A binder for this site on a type II toxin-antitoxin system PemK/MazF family toxin faced a mixed chemical problem. Aromatic and aliphatic side chains lay among charged residues and exposed loop backbone, and covering such a surface means displacing water without leaving polar groups unpartnered. The binder was a nanobody, and both chains are numbered sequentially, with no antibody numbering scheme. Every structure and binding effect here was predicted by computer, and none was measured.

Target sequence: MYYNEGDVVYADILYMRHKGKKTERPTIIILEEKKETIIIAPISHKFKAGTYHLPLISPEEIVGKKLKYKVSFILIEETQEIERKFLRKKTQRRLKTSKFRQVLIFVRDAESIGKLKRLKGKSVFS

Starting nanobody: QVQLQESGGGLVQAGGSLRLSCAASGSITDIDTVGWYRQAPGKQREFVAISRKSVGSEAGSVKGRFTISRDNAKNTVYLQMNSLEPEDTAVYYCNVQIGVRNYWGQGTQVTVSA

Here is the predicted structure of the unmutated complex.
């Protein structure tokens, strides 16, 4: 299964309070870092407080099938590295190029001020 | 450095209408996204309405009843709320996003009586 940066894919990921239990959620492919792992940012339909607030509007900011919810939020601070085996089938969706550029700007800013706590000790961008 | 002040909240009967305003106190030259959120007692804050520069949109449960708009010349965001129901009772928050920064107001109380 081939993935491209900006693709929207479902993945089984760990969420903050769900210790040891993975939950299937939509995610954005940020970067293919290694053969076995990939960097993703989760998407949630529920508000989550934090330094960053980045809405995602479907279908206006999506190419392909629309998301279930018209408005979702890209959880920049939850950006994380996961094993590729936890990625599910591609959803035939990706962010429009302008929106993906916005996501990258947010991730770069969050990294620069130490807000990517799930990537502790790791650089997203060289 | 940008402060947002919501106004227009209050007590209203079910079926009534209110217009909330959100005025910015600082210079805002590039607004990407504006939005309204609400939080009822004991509940998580939830999305109400959002607008990107050229298009308005609505949150799920309020679709068709609430309309977001903005006046960029006055740096003011509005929420027109129609057909209000007791379930709409909450503190309403304005959000403005400029670049990577987001700004929140302190909120305005809306109370809808049966």
């Amino acid at each position: 299964m081939y993935y491209n940066e900006g693709d929207v894919v479902y993945a089984d990921i760990l969420y903050m309070r769900h210790k040891g239990k993975k939950t299937e959620r939509p995610t954005i492919i940020i970067l293919e870092e290694k053969k076995e792992t990939i960097i993703i940012a989760p998407i949630s339909h529920k508000f989550k407080a934090g330094t960053y607030h980045l809405p995602l509007i479907s279908p206006e900011e999506i190419v392909g099938k629309k998301l279930k919810y018209k408005v979702s939020f890209i959880l920049i601070e939850e950006t994380q590295e996961i094993e590729r085996k936890f990625l599910r089938k591609k959803t035939q969706r990706r962010l429009k190029t302008s929106k993906f550029r916005q996501v990258l700007i947010f991730v770069r800013d969050a990294e620069s001020i130490g807000k990517l706590k799930r990537l502790k000790g790791k650089s997203v961008f060289s | 450095q940008v402060q947002l002040q919501e106004s227009g909240g209050g007590l209203v009967q079910a079926g009534g209408s209110l217009r909330l305003s959100c005025a910015a106190s600082g210079s805002i030259t590039d607004i990407d996204t504006v939005g309204w959120y609400r939080q009822a007692p004991g509940k998580q804050r939830e999305f109400v309405a959002i607008s990107r520069k050229s298009v308005g949109s609505e949150a799920g449960s309020v679709k068709g009843r609430f309309t977001i708009s903005r006046d960029n010349a006055k740096n003011t965001v509005y929420l027109q709320m129609n057909s209000l129901e007791p379930e709409d009772t909450a503190v309403y928050y304005c959000n403005v996003q400029i670049g990577v920064r987001n700004y929140w107001g302190q909120g305005t109380q809306v109370t809808v009586s049966a």

At the start, the binder's framework residues Tyr37, Arg45, Phe47 and Trp104 together covered target Phe47, His53, Val71 and Phe73. In the binder's CDR2 loop, Ile50 rested on target Pro55, while Arg52 lay against target Ile57 and formed a salt bridge with target Glu61. In CDR3, Val100 met the target helix at Ile105, Phe106 and Asp109. Binder Asn102 touched target His53 and hydrogen-bonded to the backbone of target Thr51.

Trial 1 edited the binder with p.Asp32Ser, p.Arg52Tyr, p.Ser57Asp and p.Asn102Gln, giving a large predicted loss. Binder Tyr52 exchanged the salt bridge for a hydrogen bond to target Gln102, while binder Asp57 and Gln102 bonded to target backbone. The nanobody shifted, however, and its Tyr37 and Arg45 lost packing against target rings. The new hydrogen bonds apparently did not repay those losses.

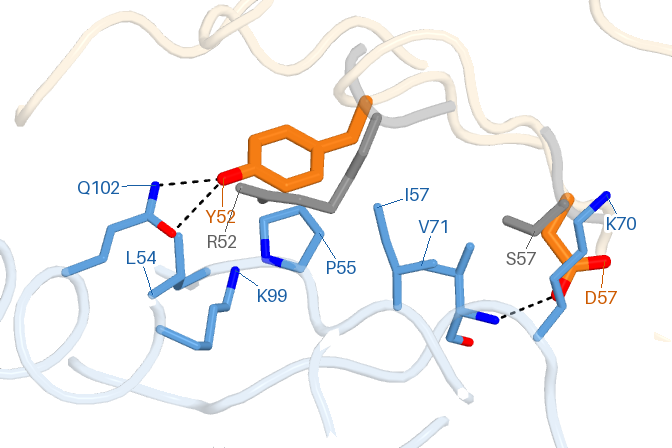
Edits p.Arg52Tyr and p.Ser57Asp, with the old binder laid onto the new pose, old side chains gray, new ones orange, and target residues including Pro55, Ile57, Val71 and Gln102 blue. In every panel, a dashed line is a polar contact in that particular model; the description keeps to bonds found in a majority of the models.

Trial 2 returned to the starting design with p.Gly99Lys and p.Asn102Met, and computed binding went down sharply. Binder Met102 reached target Phe106, but without an amide it gave up the bond to target Thr51. Binder Tyr37 also let go of target His53, and binder Lys99 added no firm contact.

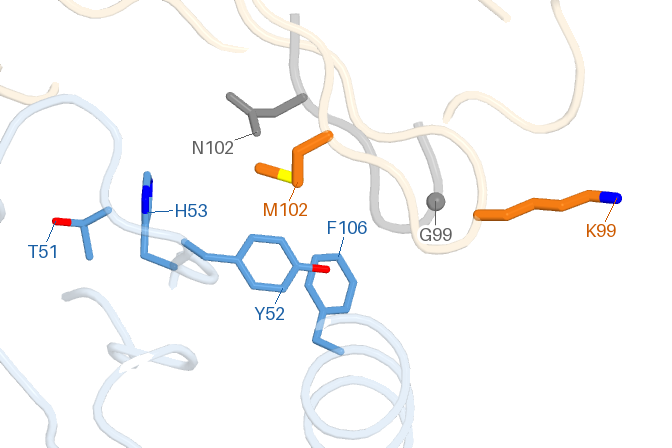
Edits p.Asn102Met and p.Gly99Lys beside target Thr51, Tyr52, His53 and Phe106.

With p.Thr33Val, p.Arg52Gly, p.Ser57Gly and p.Asn95Phe, trial 3 was far less likely to bind, by the model. No reliable placement emerged, so its contacts are unknown. Glycine cannot replace arginine's reach to target Glu61, and two new glycines may have loosened CDR2.

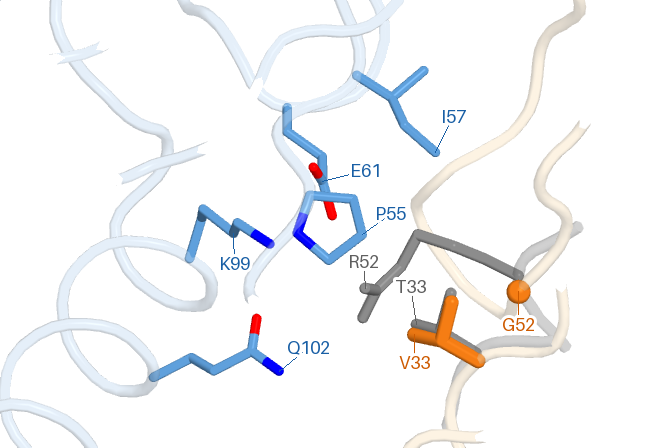
Edits p.Arg52Gly and p.Thr33Val, laid onto the earlier pose, near target Pro55, Ile57 and Glu61.

Trial 4 combined p.Thr33Met, p.Arg52Gln, p.Asn95Thr and p.Gln97Phe, and underperformed badly in silico. Binder position 52 lost the charge that had paired with target Glu61, but the modelled complex was too uncertain to show which edit mattered.

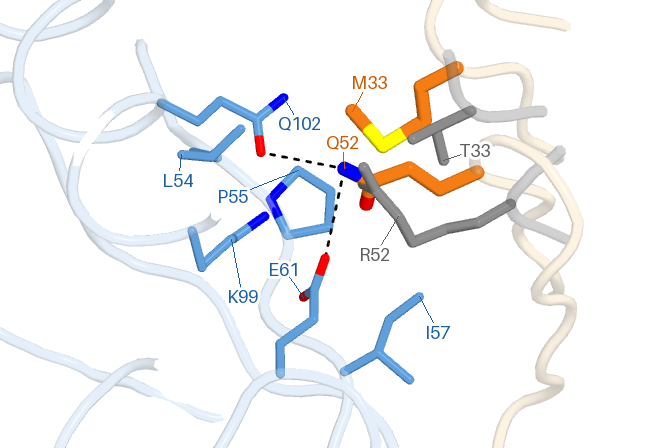
Edits p.Arg52Gln and p.Thr33Met with target Pro55, Ile57, Glu61 and Lys99.

In trial 5, p.Thr33Leu, p.Arg52Gln, p.Asn95Tyr and p.Asn102Asp made predicted binding much weaker. Binder Leu33 settled on target Pro55 and binder Tyr95 on target His53, while binder Gln52 hydrogen-bonded to target Glu61. Yet the salt bridge and the bond to target Thr51 were gone, and binder Trp104 left target Phe47. Those losses may have outweighed the added packing.

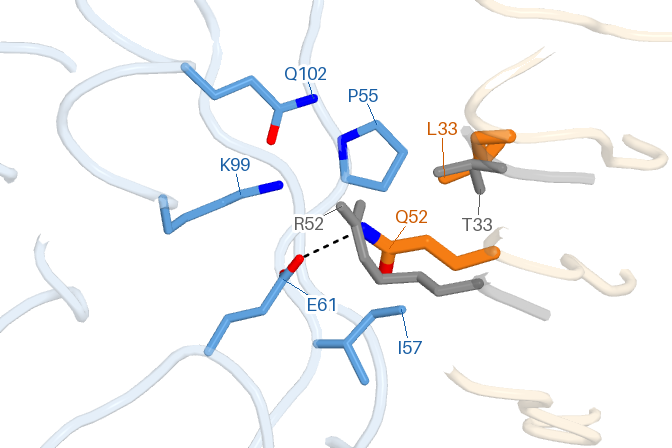
Edits p.Arg52Gln and p.Thr33Leu near target Pro55, Ile57 and Glu61.

Trial 6 paired p.Val100Pro with p.Asn102Met, for a large predicted loss. The nanobody could not be placed with confidence. Proline restricts the backbone and might have distorted CDR3 beside the target helix, while methionine again removed the amide at binder position 102.

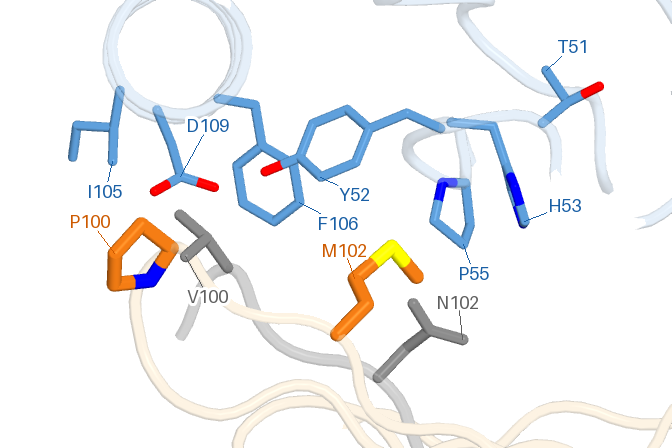
Edits p.Val100Pro and p.Asn102Met with target Thr51, His53, Ile105, Phe106 and Asp109.

Trial 7 introduced p.Thr33Ile, p.Ile50Val, p.Ser57Thr and p.Asn95Leu, and computed binding fell steeply. Shortening binder Ile50 could have reduced its cover of target Pro55, though there was no dependable structure to support that explanation.

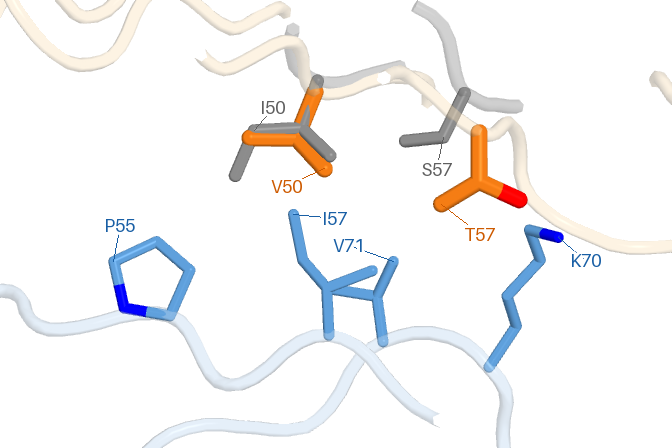
Edits p.Ile50Val and p.Ser57Thr, laid onto the earlier pose, with target Pro55, Ile57, Lys70 and Val71.

Carrying p.Arg52Tyr and p.Val100Pro, trial 8 greatly underperformed the start in silico. Its binding geometry was unresolved. The edits altered both the salt bridge partner in CDR2 and the helix contact in CDR3, so either or both could have been responsible.

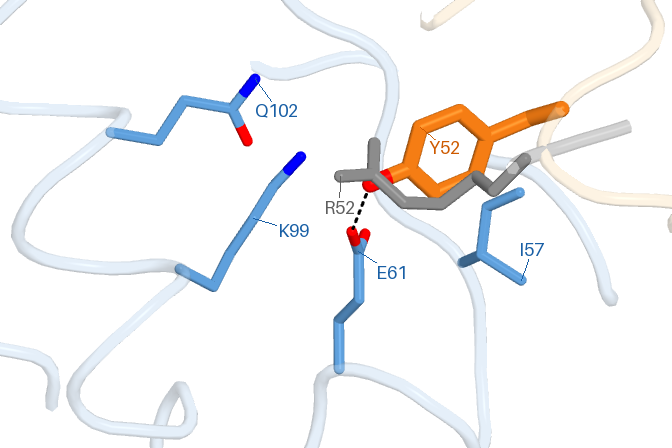
Edit p.Arg52Tyr among target Ile57, Glu61, Lys99 and Gln102.

Trial 9 made p.Thr33Trp, p.Arg52Phe, p.Asn95Thr and p.Gln97Asn, and predicted binding was far weaker. No trustworthy complex was obtained. One possible cost was that binder Phe52, although able to cover nonpolar surface, offered no hydrogen bond donor for target Glu61.

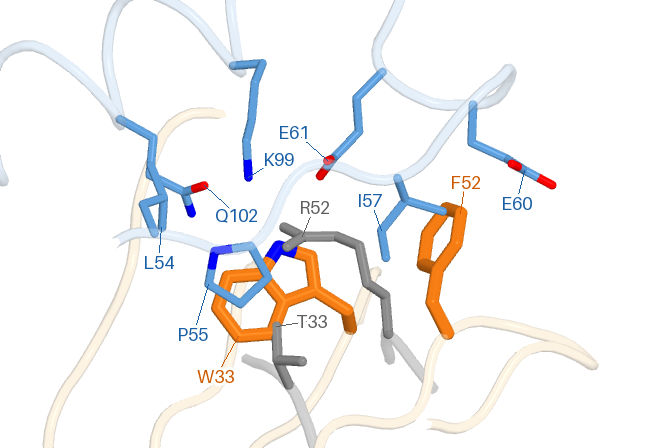
Edits p.Arg52Phe and p.Thr33Trp beside target Pro55, Ile57, Glu60 and Glu61.

In trial 10, p.Glu58Trp and p.Val100Phe brought a large predicted loss. Binder Trp58 reached target Ile57, Glu60 and Lys70, where glutamate had made no lasting contact, but binder Arg52 came off target Ile57. Binder Phe100 touched only Ile105 of the target helix, losing its Phe106 and Asp109. Compact valine may have fitted that surface better than a broad ring.

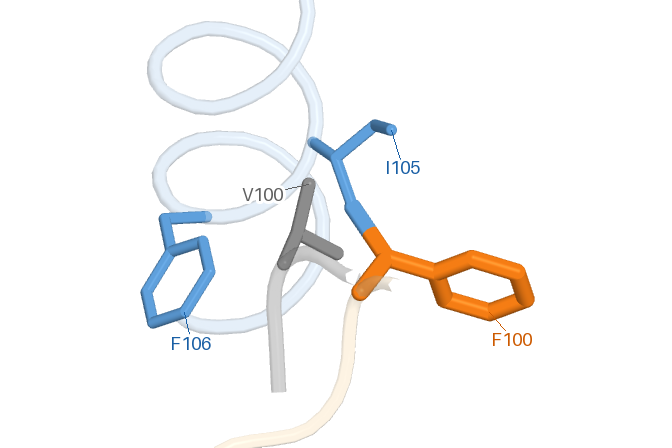
Edit p.Val100Phe, with the old binder laid onto the new pose, beside target Ile105 and Phe106.

Trial 11, with p.Ile50Phe, p.Ser57Arg, p.Glu58Gly and p.Val100Ala, was much less likely to bind, by the model. Its contacts could not be assigned. Alanine offered less surface to the target helix, and phenylalanine may have crowded target Pro55, but both explanations are conjecture.

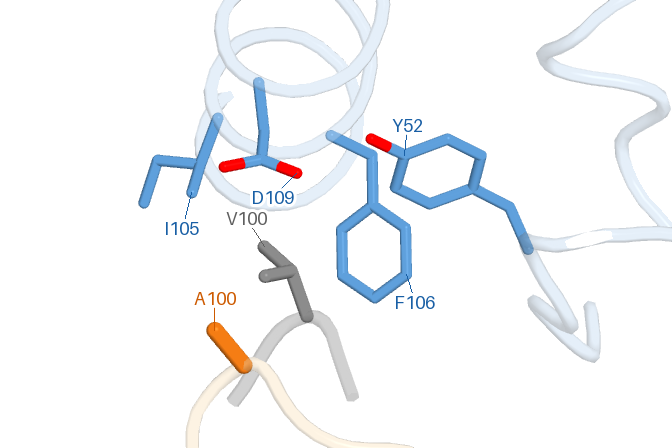
Edit p.Val100Ala, laid onto the earlier pose, near target Tyr52, Ile105, Phe106 and Asp109.

Trial 12 joined p.Glu58Asn to p.Asn102Ser, and computed binding went down. Binder position 58 had no stable contact before or after. Binder Ser102 lost hold of target Thr51 and His53, and binder Tyr37 lost target His53 and Phe73. Serine can hydrogen-bond, but it was probably too short to do asparagine's job.

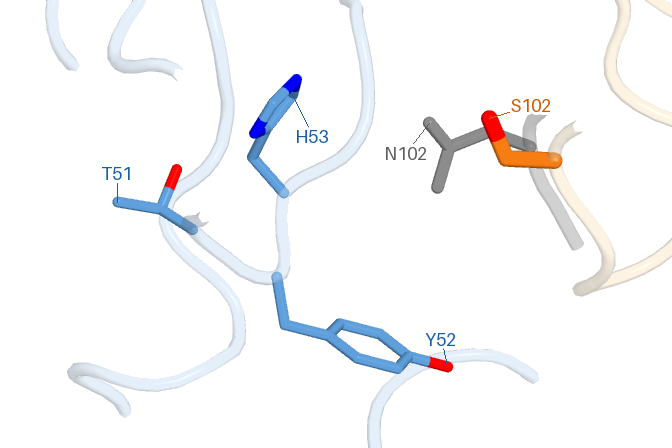
Edit p.Asn102Ser with target Thr51, Tyr52 and His53.

Trial 13 applied p.Asp32Glu, p.Thr33Tyr, p.Ser57Thr and p.Glu58Asp, giving a predicted gain over the start. In CDR1, binder Thr33 had only grazed target Pro55. Tyr33 now lay against target Pro55, Ile57 and Glu61 and hydrogen-bonded to target Glu61 and Lys99. A ring tipped with a hydroxyl plausibly suited this nonpolar patch edged with charges.

Binder Thr57, a methyl group larger than serine, firmed up contact with target Lys70 and Val71, and binder Gln97 met target Phe106. Binder Arg52 no longer sat near the like charge of target Lys99, although binder Glu32 approached that of target Glu61. No edit was isolated, and all four were carried forward as the best design so far.

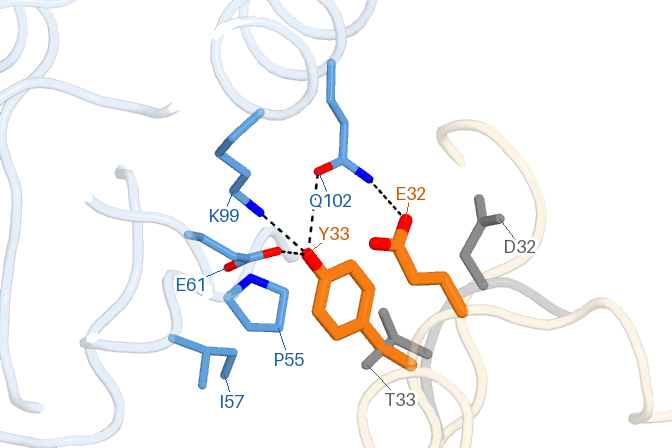
Edits p.Thr33Tyr and p.Asp32Glu among target Pro55, Ile57, Glu61 and Lys99.

Trial 14 added p.Glu32Gln and p.Tyr33Arg to that design, and predicted binding became much weaker. The model found no convincing arrangement. Any relief from removing the negative charge was perhaps outweighed by losing the tyrosine ring and introducing a positive charge near target Lys99.

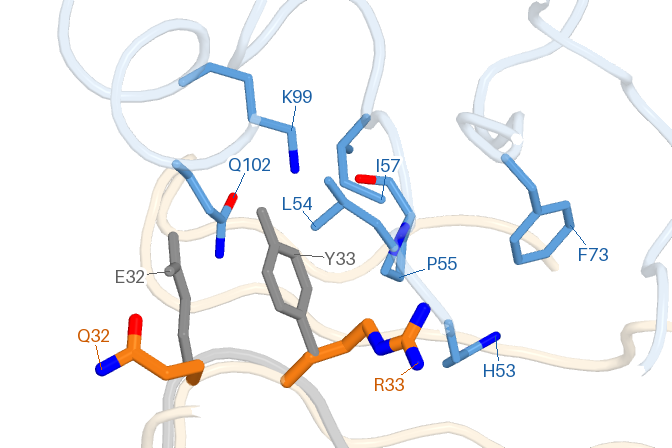
Edits p.Tyr33Arg and p.Glu32Gln, laid onto the earlier pose, near target Pro55, Ile57, Lys99 and Gln102.

With p.Glu32Met and p.Asn95Gly, trial 15 underperformed the best design so far in silico. Binder Met32 removed the like-charge pairing with target Glu61 but found no partner, and binder Gly95 gave up a faint contact with target His53. Binder Arg52 gained contact with target Glu60. These small changes did not clearly explain the loss.

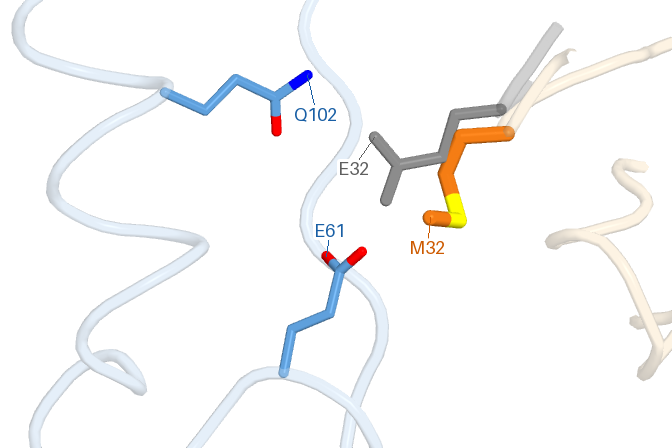
Edit p.Glu32Met beside target Glu61 and Gln102.

In trial 16, p.Tyr33Trp and p.Thr57Ile produced a predicted loss. Binder Trp33 still covered target Pro55 and Ile57 but lacked tyrosine's hydrogen bonds. The binder's new Ile57 reached the target's Ile57, while binder Arg52 lost its packing against that residue and target Glu61. This suggested that nonpolar bulk could not substitute for well-placed polar groups.

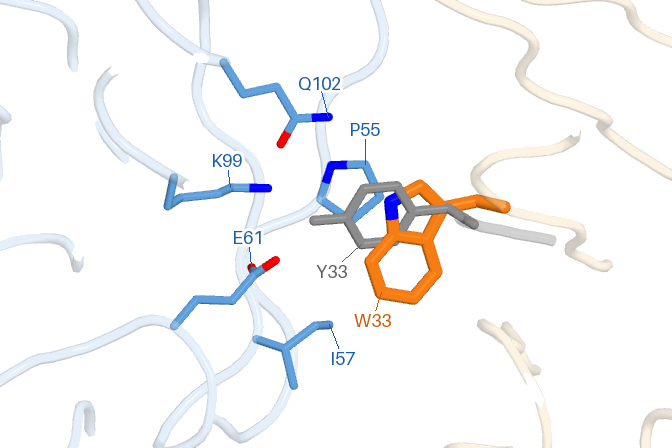
Edit p.Tyr33Trp with target Pro55, Ile57, Glu61 and Lys99.

Trial 17 tested p.Asn95Ile and p.Asn102Thr, and computed binding dropped far below the best design so far. The predicted complex was too doubtful to interpret. Both edits replaced amides near target His53 with side chains branched close to the backbone, which may have changed the shape of CDR3.

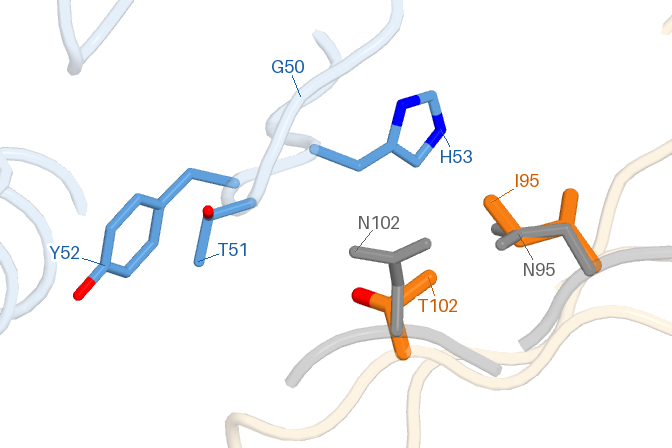
Edits p.Asn102Thr and p.Asn95Ile, laid onto the earlier pose, near target Gly50, Thr51, Tyr52 and His53.

Trial 18 combined p.Arg52His and p.Gln97Val, and outperformed the best design so far in silico. Binder His52 stayed against target Ile57 and Glu61, replacing the salt bridge with a hydrogen bond. Binder Val97 rested on target His53, whereas glutamine had touched target Phe106. The salt bridge was therefore dispensable in this setting, perhaps because histidine supplied both packing and a donor alongside binder Tyr33. Either edit could have driven the gain, and both were kept.

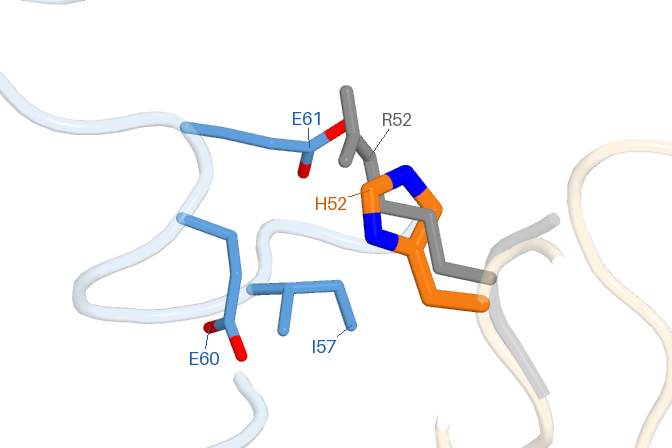
Edit p.Arg52His beside target Ile57, Glu60 and Glu61.

The design from trial 18 was the best overall, with a confidently modelled interface and stronger predicted binding than the start. It carried p.Asp32Glu, p.Thr33Tyr, p.Arg52His, p.Ser57Thr, p.Glu58Asp and p.Gln97Val.

Final nanobody: QVQLQESGGGLVQAGGSLRLSCAASGSITDIEYVGWYRQAPGKQREFVAISHKSVGTDAGSVKGRFTISRDNAKNTVYLQMNSLEPEDTAVYYCNVVIGVRNYWGQGTQVTVSA

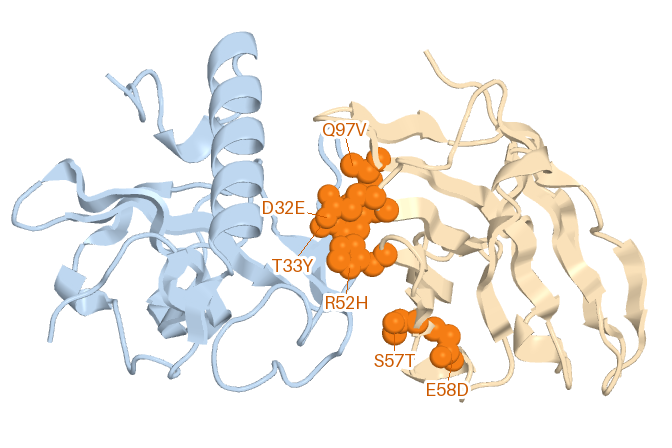
The whole final complex, with the target pale blue, the binder pale orange and side chains that differ from the start as orange spheres.

Against this target, the predictions favored side chains that combine packing with hydrogen bonding. Binder Tyr33 covered target Pro55 and Ile57 and, in the final complex, bonded to target Glu61, Lys99 and Gln102. Binder His52 shared target Ile57 and Glu61, while binder Ile50 and Thr57 extended the cover to target Val71. In CDR3, the favored set was Val97 on target His53, compact Val100 on the target helix, and Asn102 with its amide at the backbone of target Thr51. Binder Arg101 paired with target Asp109, and the unedited framework residues Tyr37, Arg45, Phe47 and Trp104 covered the target's rings.

The predictions disfavored every variant that replaced binder Ile50, Asn95, Val100 or Asn102, or Tyr33 once it was present, as well as those with tyrosine, phenylalanine, glycine or glutamine at binder position 52. Because edits always came in groups, these patterns do not convict single residues. Taken together, they favored keeping the CDR3 and framework contacts, giving target Glu61 hydrogen bond partners, and avoiding added bulk that costs existing contacts.